# Fitting a nanobody to a strand edge on a thioredoxin domain

This site poses a mixed chemical problem. Apolar side chains from strands, loops and a helix lie beside exposed backbone groups and charged residues, so a binder has to cover greasy surface without stranding polar atoms away from water. The target is a thioredoxin domain-containing protein from Pseudomonadota, and the binder is a nanobody. All structures and binding outcomes here are computed predictions, untested by experiment.

Target sequence: MDLTGLRDQPVLVYFWATWCPVCRLEQGSIESVANDYRVVAVAMQSGSPADVASYVHEHRLRVPVINDPGGAISAAWGVRATPTSFIIDRHGQIRFREVGYTSEIGLRLRLWLAGQ

Starting nanobody: QVQLVESGGGSVQAGGSLRLSCAASGRTLRLLYMAWFRQAPGKERENVAVINIVFGQTYYAESVKGRFTISRDNAKNTVYLQMNSLKPEDTAVYYCAALGSDYTGITDPDEYDYWGQGTQVTVSS

Structure prediction before any mutation:
């Protein structure tokens, strides 16, 4: 992905998968963060767009999703595990990288710092 | 909850240029893509160009590749379509559309959640 278009606001790029139980536990936090910050969720190796859409509908996931069924996006970002969160600052730079569960407060603090 | 307003349409001779604008307002935080579609009389609405408004990746229909450029001004929540080397076959109503997720494809008009009212582009010989 090209980060040059991320100017003016911090972004949470959240790598997850339909088969990831930790991601299921974190869903509420991610959705809450998405009410106040720009969030993009990259679905890793979770099947076809239809498979991901069915999961999103069934579990009522309400964040923007990009599907990465072949893992090309995750490989380009160096992601080997889900969940993995990248916090991109106002200048398009990766400010924080977190592997595994990160609390809602933890995500919000990092996003706030990245917006400074 | 998202409002899209197009502007910049008009009439121009073949070979000329026009720039369309689409201003987005309302609850735009969850938008991921914005796109231009067009519909000529008696034809189905077709994709012209798409931009990922977060990351900046672009897609163009083969018929406009090299002639049209989609771009975004984040500060104004506005997407542009620069149309150069216009041909009579580019005559259509141009629509701005917006989408929050990429489930089934970014070029299918049936997948887009929000639409503008359209702006007419007429290219004369």
């Amino acid at each position: 992905m090209d980060l040059t278009g991320l100017r003016d606001q911090p972004v949470l790029v959240y790598f997850w998968a339909t088969w990831c139980p930790v991601c299921r536990l974190e869903q509420g936090s991610i959705e809450s963060v998405a009410n106040d910050y720009r969030v993009v969720a990259v679905a890793m190796q979770s099947g076809s767009p239809a498979d991901v859409a069915s999961y999103v509908h069934e579990h009522r996931l309400r964040v923007p999703v990009i599907n990465d069924p072949g893992g090309a996006i995750s490989a380009a970002w160096g992601v080997r595990a889900t969940p993995t969160s990248f916090i991109i600052d106002r200048h398009g730079q990766i400010r924080f990288r977190e592997v595994g569960y990160t609390s809602e407060i933890g995500l919000r603090l990092r996003l706030w710092l990245a917006g400074q | 909850q998202v409002q899209l307003v197009e502007s910049g349409g008009g009439s121009v001779q073949a070979g000329g240029s026009l720039r369309l604008s689409c201003a987005a307002s309302g609850r735009t935080l969850r938008l991921l893509y914005m796109a231009w579609f067009r519909q000529a009389p008696g034809k189905e609405r077709e994709n012209v160009a798409v931009i990922n408004i977060v990351f900046g990746q672009t897609y163009y229909a083969e018929s406009v590749k090299g002639r049209f450029t989609i771009s975004r001004d984040n500060a104004k929540n506005t997407v542009y379509l620069q149309m150069n080397s216009l041909k009579p076959e580019d005559t259509a109503v141009y629509y701005c559309a917006a989408l929050g997720s990429d489930y089934t494809g970014i070029t299918d008009p049936d997948e887009y959640d929000y639409w503008g009212q359209g702006t007419q582009v007429t290219v004369s010989s």

Numbering is sequential along each chain and follows no antibody scheme. In the starting model, L29 of the binder's CDR1 lies against target D36, Y37 and R38, while binder L32 covers target V40, P64 and I66. CDR2 sets V54 and F55 into an apolar patch around target L6 and V40. CDR3 follows a strand edge, where S101 and D102 hydrogen-bond to the backbone of target V65, and its Y103 reaches a target helix.

Each variant carries mutations in the binder and is compared with the baseline, the best design so far.

## 1. S to T at position 101

Changing S to T at position 101 gives a variant predicted to bind more weakly. The serine hydrogen-bonds to the backbone of target V65, whereas threonine only grazes V63, P64 and V65. Its extra methyl may keep the hydroxyl from lining up. A new bond from binder R72 to the backbone of target G5 apparently does not compensate, and serine stays.

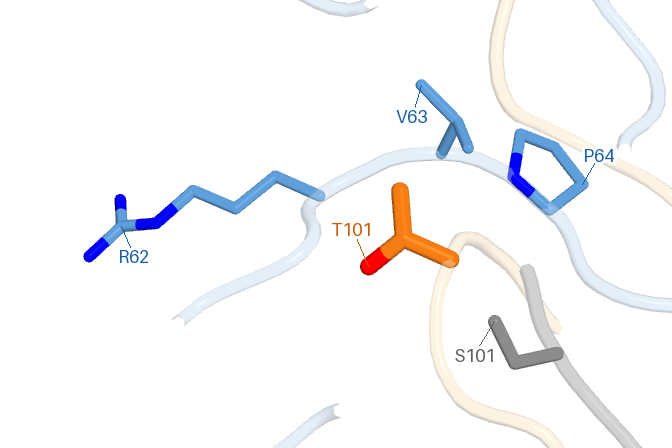
S to T at position 101 near target R62, V63 and P64, with the old binder laid onto the new pose, the old side chain gray, the new one orange and target residues blue. These views use one predicted model apiece and draw its polar contacts as dashes; some don't hold up in repeat predictions, and the text doesn't count them.

## 2. L to V at position 29 and G to Y at position 100

With L to V at position 29 and G to Y at position 100, predicted binding is much weaker. In the baseline, L29 rests on target D36, Y37 and R38, and G100 just brushes target P64 and V65. The variant cannot be placed reliably. Lost packing at 29 and crowding at 100 are both plausible, and neither mutation is kept.

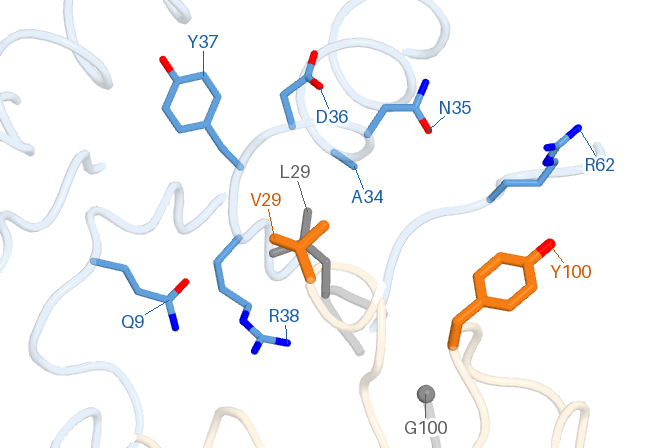
L to V at position 29 and G to Y at position 100, with target residues including D36, Y37, R38 and R62.

## 3. F to W at position 55

The variant with F to W at position 55 is predicted to bind about as tightly as the baseline. Both rings contact target L3, L6, V13 and V40. Tryptophan gives up target M1 and I66 but adds a main-chain hydrogen bond with G5, which looks like an even trade. Phenylalanine remains.

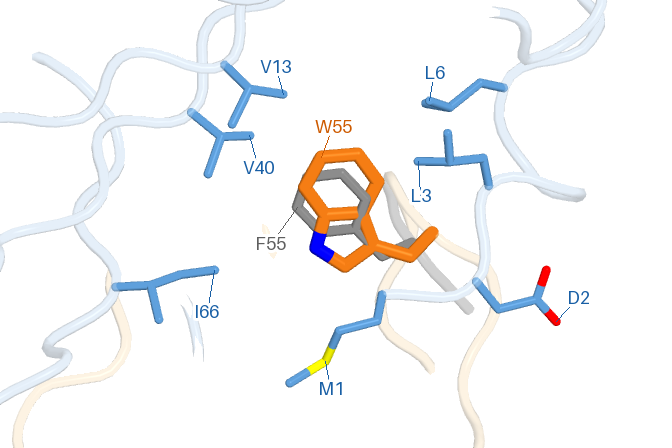
F to W at position 55 among target M1, L3, L6, V13, V40 and I66.

## 4. Y to E at position 33

Mutating Y to E at position 33 weakens predicted binding sharply. The contacts do not explain this: Y33 has no consistent target partner, yet the variant has no dependable binding mode. The ring may support the binder's own loops, or a charge may be unwelcome near apolar surface. Tyrosine is retained.

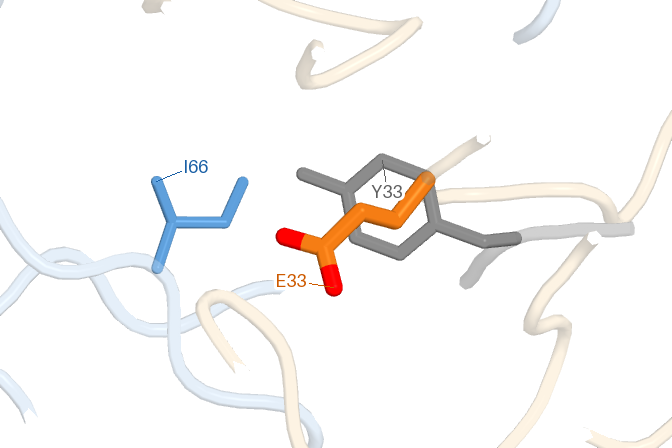
Y to E at position 33, shown with target I66.

## 5. F to Y at position 55

After F to Y at position 55, the nanobody is predicted to bind much more weakly. F55 sits among target M1, L3, L6, V13, V40 and I66, and the tyrosine variant yields no trustworthy complex. Those side chains offer a hydroxyl little in exchange for its water, which is a likely cause. The baseline stands.

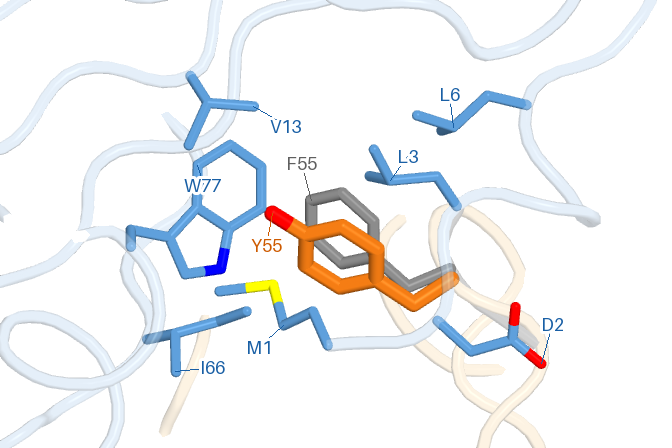
F to Y at position 55, with the variant laid onto the earlier design's pose near target M1, L3, L6, V13 and I66.

## 6. R to L at position 30 and Y to I at position 103

This variant combines R to L at position 30 with Y to I at position 103 and is predicted to bind more tightly. R30 hydrogen-bonds to target N35 and the backbone of R62, while leucine only skims R62 and P64. I103 keeps the tyrosine's contacts with target A53, V56 and V65 and adds P49 and V52.

Nearby, binder D102 gains a main-chain bond with target N67, and binder T104 meets target P49. In exchange, binder L29 loses its backbone bond to target R38, and binder F55 leaves target I66. A branched aliphatic side chain may seat CDR3 better between helix and strand, but neither mutation can be credited alone. Both enter the baseline.

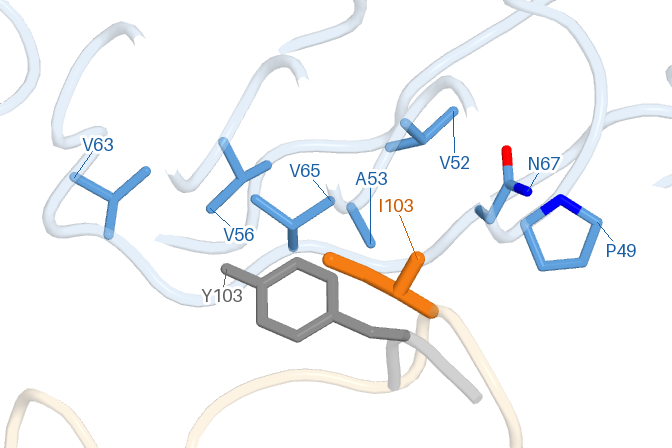
Y to I at position 103 beside target P49, V52, A53, V56 and V65.

## 7. G to V at position 100 and I to V at position 103

Together, G to V at position 100 and I to V at position 103 make predicted binding much weaker. Like glycine, V100 hardly reaches the target. The shorter V103 loses target P49 and V56, and the recently gained contacts of binder D102 and T104 disappear. An underfilled helix contact is a reasonable reading, though V100 may contribute. Both mutations are dropped.

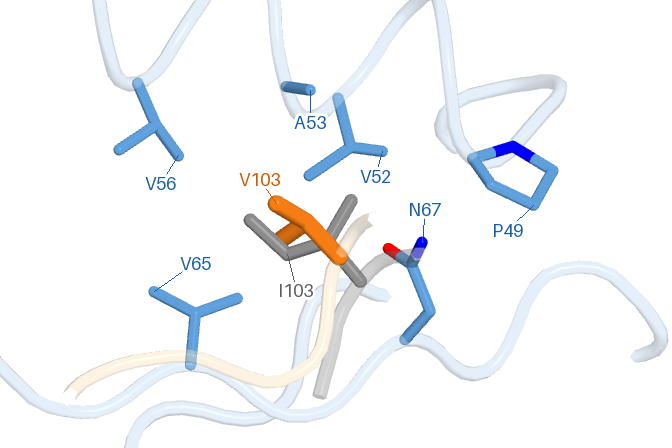
I to V at position 103 with target P49, V52, A53, V56, V65 and N67.

## 8. L to S at position 31

The mutation L to S at position 31 leaves a nanobody predicted to bind far more weakly. L31 engages target R38 only through a backbone hydrogen bond, which serine could also make, so the contacts do not explain why the variant has no convincing placement. The baseline is unchanged.

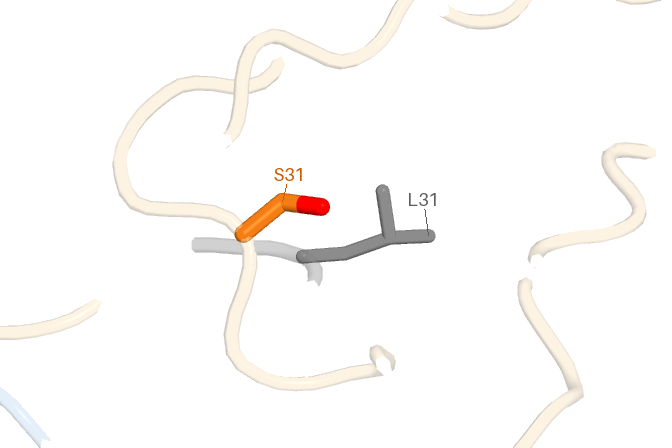
L to S at position 31, with no target residue close enough to draw.

## 9. T to V at position 28 and F to I at position 55

Much weaker binding is predicted for the pair T to V at position 28 and F to I at position 55.

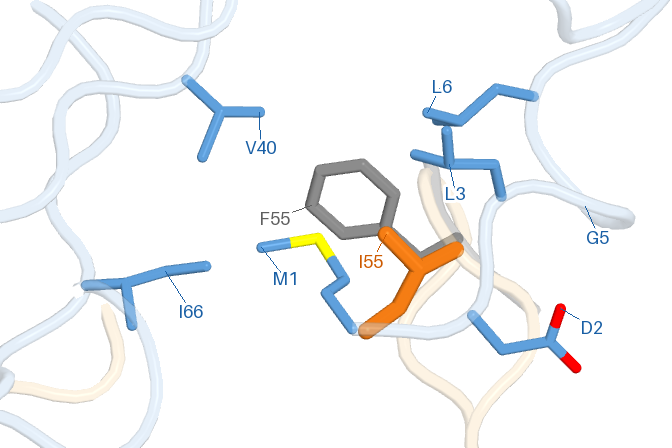
F to I at position 55 near target M1, L3, L6, V40 and I66.

## 10. V to I at position 54

With V to I at position 54, the variant is predicted to bind much more weakly. Valine contacts target V11, R38 and V40, and isoleucine swaps V11 for L6. Binder F55 and D102 pick up target I66, but D102 exchanges its main-chain pairing with target N67 for a different hydrogen bond, and binder T104 leaves target P49. The added carbon seems to disturb the seating as far away as CDR3. Valine stays.

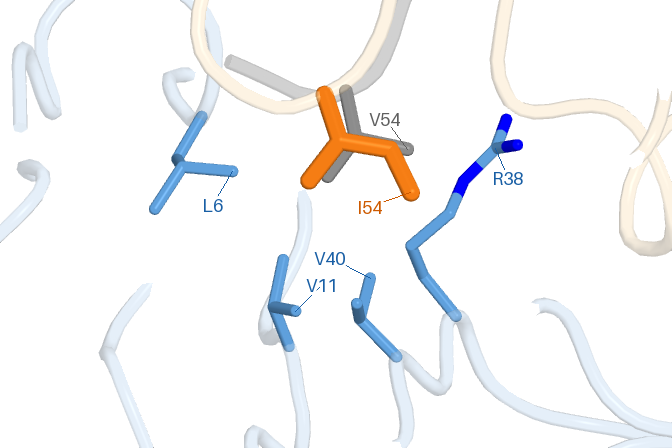
V to I at position 54 among target L6, V11, R38 and V40.

## 11. V to A at position 54

Going from V to A at position 54 also weakens predicted binding greatly. Alanine loses the valine's packing and makes only glancing contact with target G5, L6 and V40, while CDR3 rearranges as it does with isoleucine. Since both a larger and a smaller residue fare badly, this spot appears to select for size. The baseline keeps valine.

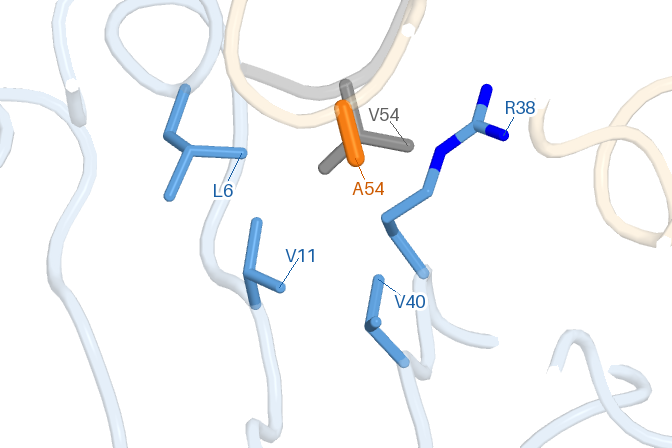
V to A at position 54 beside target L6, V11, R38 and V40.

## 12. G to M at position 100

Mutating G to M at position 100 gives a nanobody predicted to bind more tightly. Where glycine scarcely meets the target, methionine lies along target R62, V63 and P64. Its flexible, unbranched chain probably follows this loop in a way that valine or tyrosine may not, although those appear only alongside other mutations. M100 joins the baseline.

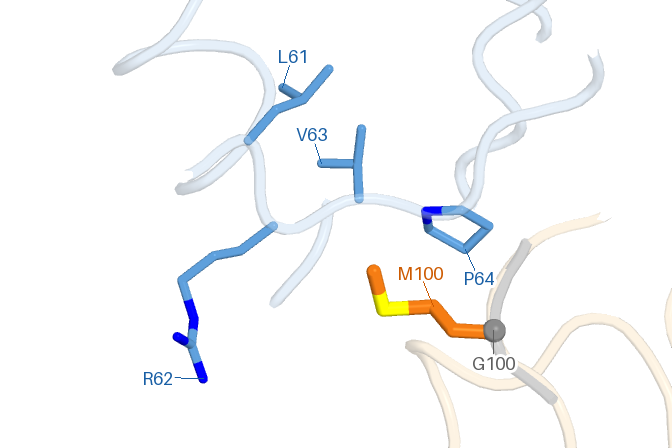
G to M at position 100 next to target L61, R62, V63 and P64.

## 13. S to P at position 101

For S to P at position 101, the prediction is much weaker binding. Serine both touches target V65 and hydrogen-bonds to its backbone, and the proline variant has no well-defined docking. Proline removes the hydroxyl and the amide hydrogen and restricts the main chain, any of which could spoil the fit along a strand edge. Serine is kept.

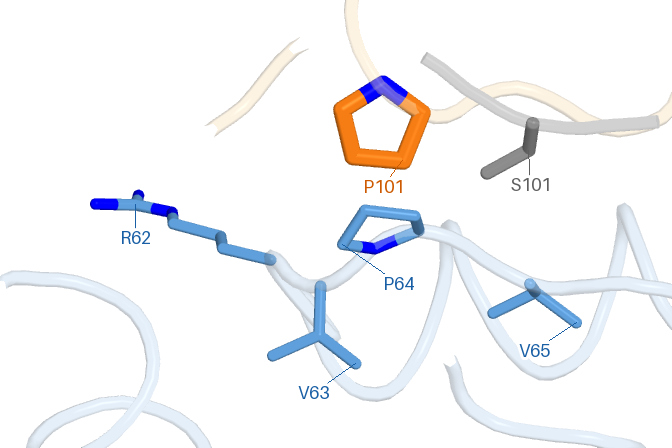
S to P at position 101 with target R62, V63, P64 and V65.

## 14. V to W at position 54

The variant carrying V to W at position 54 is predicted to bind far more weakly and is discarded. Valine nestles against target V11 and V40 in this baseline, and no reliable complex emerges with tryptophan. An indole is presumably too bulky for a space that already disfavors isoleucine.

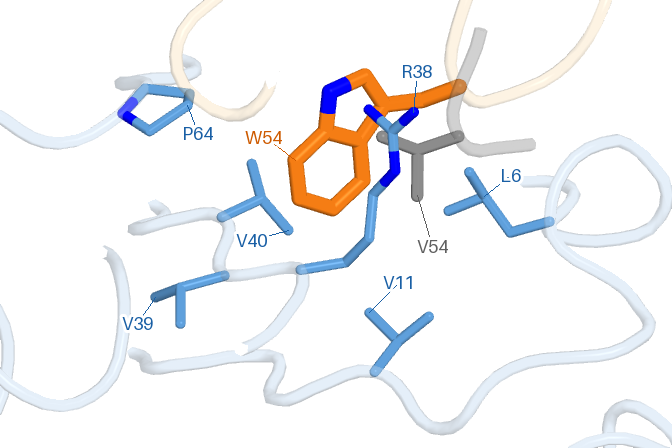
V to W at position 54 near target L6, V11, R38, V40 and P64.

## 15. F to Y at position 55

On the current baseline, F to Y at position 55 is predicted to weaken binding, and this time the complex can be modelled. The ring keeps target M1 and L6 but trades L3 and V40 for G5 and I66. Binder L29 and R72 gain hydrogen bonds to target R38 and G5, respectively. The hydroxyl may draw the ring out of its apolar seat, and phenylalanine stays.

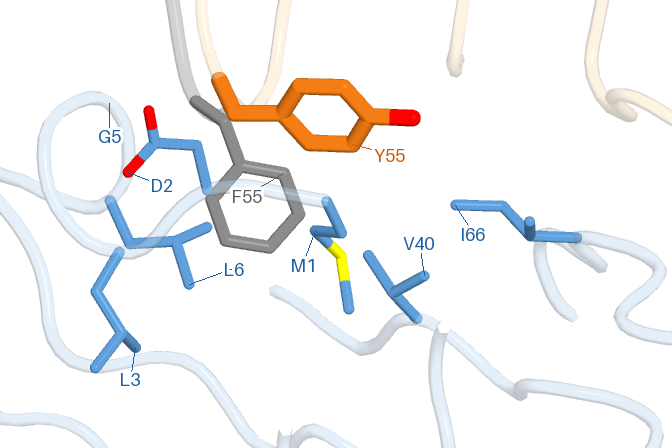
F to Y at position 55 among target M1, L3, G5, L6, V40 and I66.

## 16. L to N at position 31

With L to N at position 31, the nanobody is predicted to bind more tightly. The residue's own contact, a backbone bond to target R38, is unchanged. Binder L29 regains its backbone bond to R38 and binder L30 settles against target A34, while binder M100 lets go of target R62. Asparagine may favor a useful CDR1 conformation; polarity alone is an unlikely reason, given the serine result. N31 is carried forward.

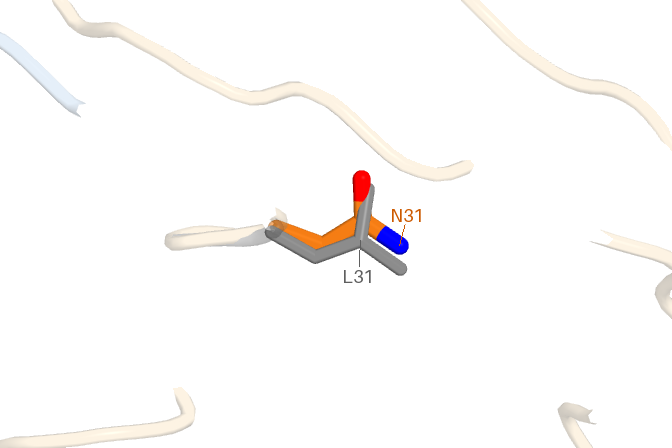
L to N at position 31, with no target residue near enough to show.

## 17. D to M at position 102

Changing D to M at position 102 makes predicted binding weaker. The main-chain bonds with target V65 and N67 persist, and methionine adds no packing of its own. Binder M100 regains target R62, but binder L30 and I103 lose target A34 and V65, respectively. The effect looks indirect, with no clear cause in the contacts. Aspartate remains.

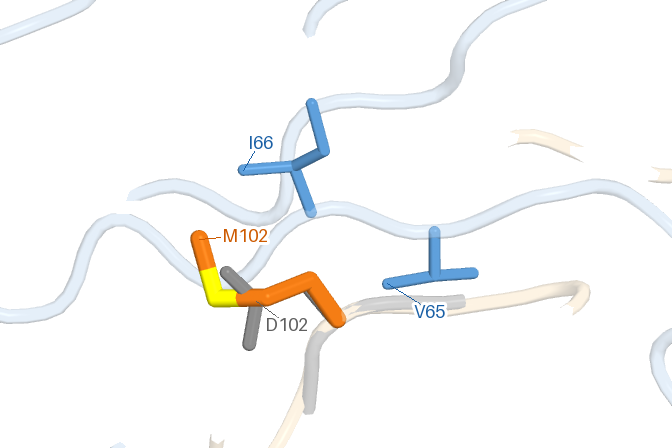
D to M at position 102 beside target V65 and I66.

## 18. L to E at position 29

After L to E at position 29, the variant is predicted to bind much more weakly. Glutamate keeps the backbone bond to target R38 but loses the leucine's packing against D36, Y37 and R38. The binder shifts: CDR2 gains some apolar contacts, while binder R27, L30 and N31 lose their hold on target N35, A34 and R38, respectively. Despite the nearby arginine, this spot seems to need apolar bulk, and target D36 may repel a carboxylate. Leucine is retained.

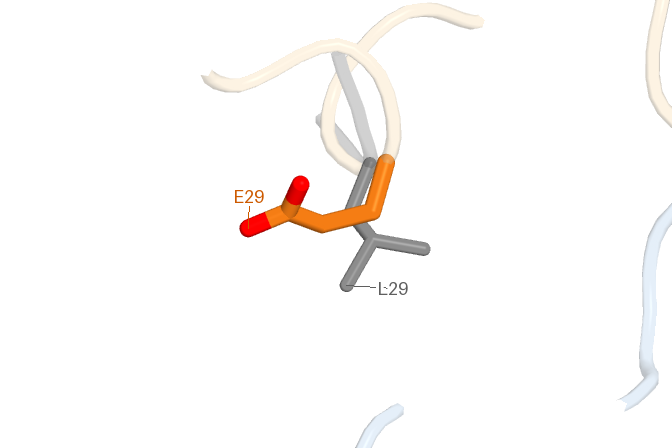
L to E at position 29, with the old binder laid onto the new pose and no target residue close enough to draw.

## What this target wants from a binder

The best design is variant 16, which has a confidently modelled interface and is predicted to bind much more tightly than the start. It carries R to L at position 30, L to N at position 31, G to M at position 100 and Y to I at position 103.

Final nanobody: QVQLVESGGGSVQAGGSLRLSCAASGRTLLNLYMAWFRQAPGKERENVAVINIVFGQTYYAESVKGRFTISRDNAKNTVYLQMNSLKPEDTAVYYCAALMSDITGITDPDEYDYWGQGTQVTVSS

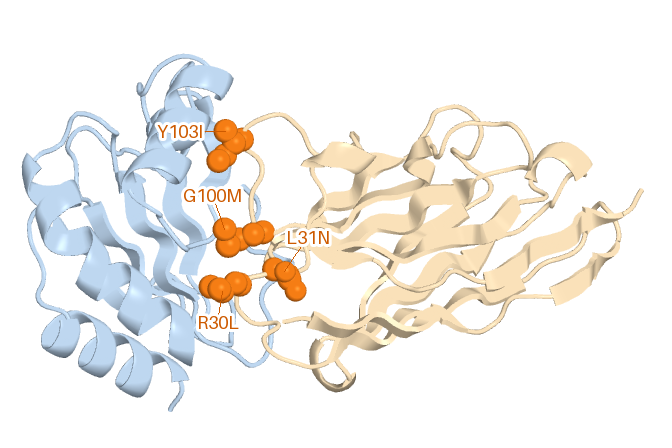
The whole final complex, with the target pale blue, the binder pale orange and side chains that differ from the start as orange spheres.

The predictions favor hydrogen bonds to the target's backbone, flanked by well-fitted apolar side chains. In CDR3, that means a small serine at 101 and aspartate at 102 along the strand containing target V65 and N67. On one side, a flexible methionine at 100 covers target V63 and P64. On the other, isoleucine at 103 meets the target helix from P49 to V56, though its benefit is seen only together with binder L30.

In CDR2, the patch around target L6 and V40 favors valine at 54 and a largely apolar aromatic at 55, either phenylalanine or, in the starting background, tryptophan. In CDR1, the models favor leucine at 29 against target D36 to R38 and asparagine at 31, probably for loop shape. Binder L32 covers target V40, P64 and I66 in both the starting and final models, but is never varied.

The predictions argue against resizing position 54, adding a hydroxyl at 55, and placing threonine or proline at 101 or methionine at 102. They also disfavor glutamate at 29 or 33 and serine at 31, even though the side chains at 31 and 33 have no steady contact with the target.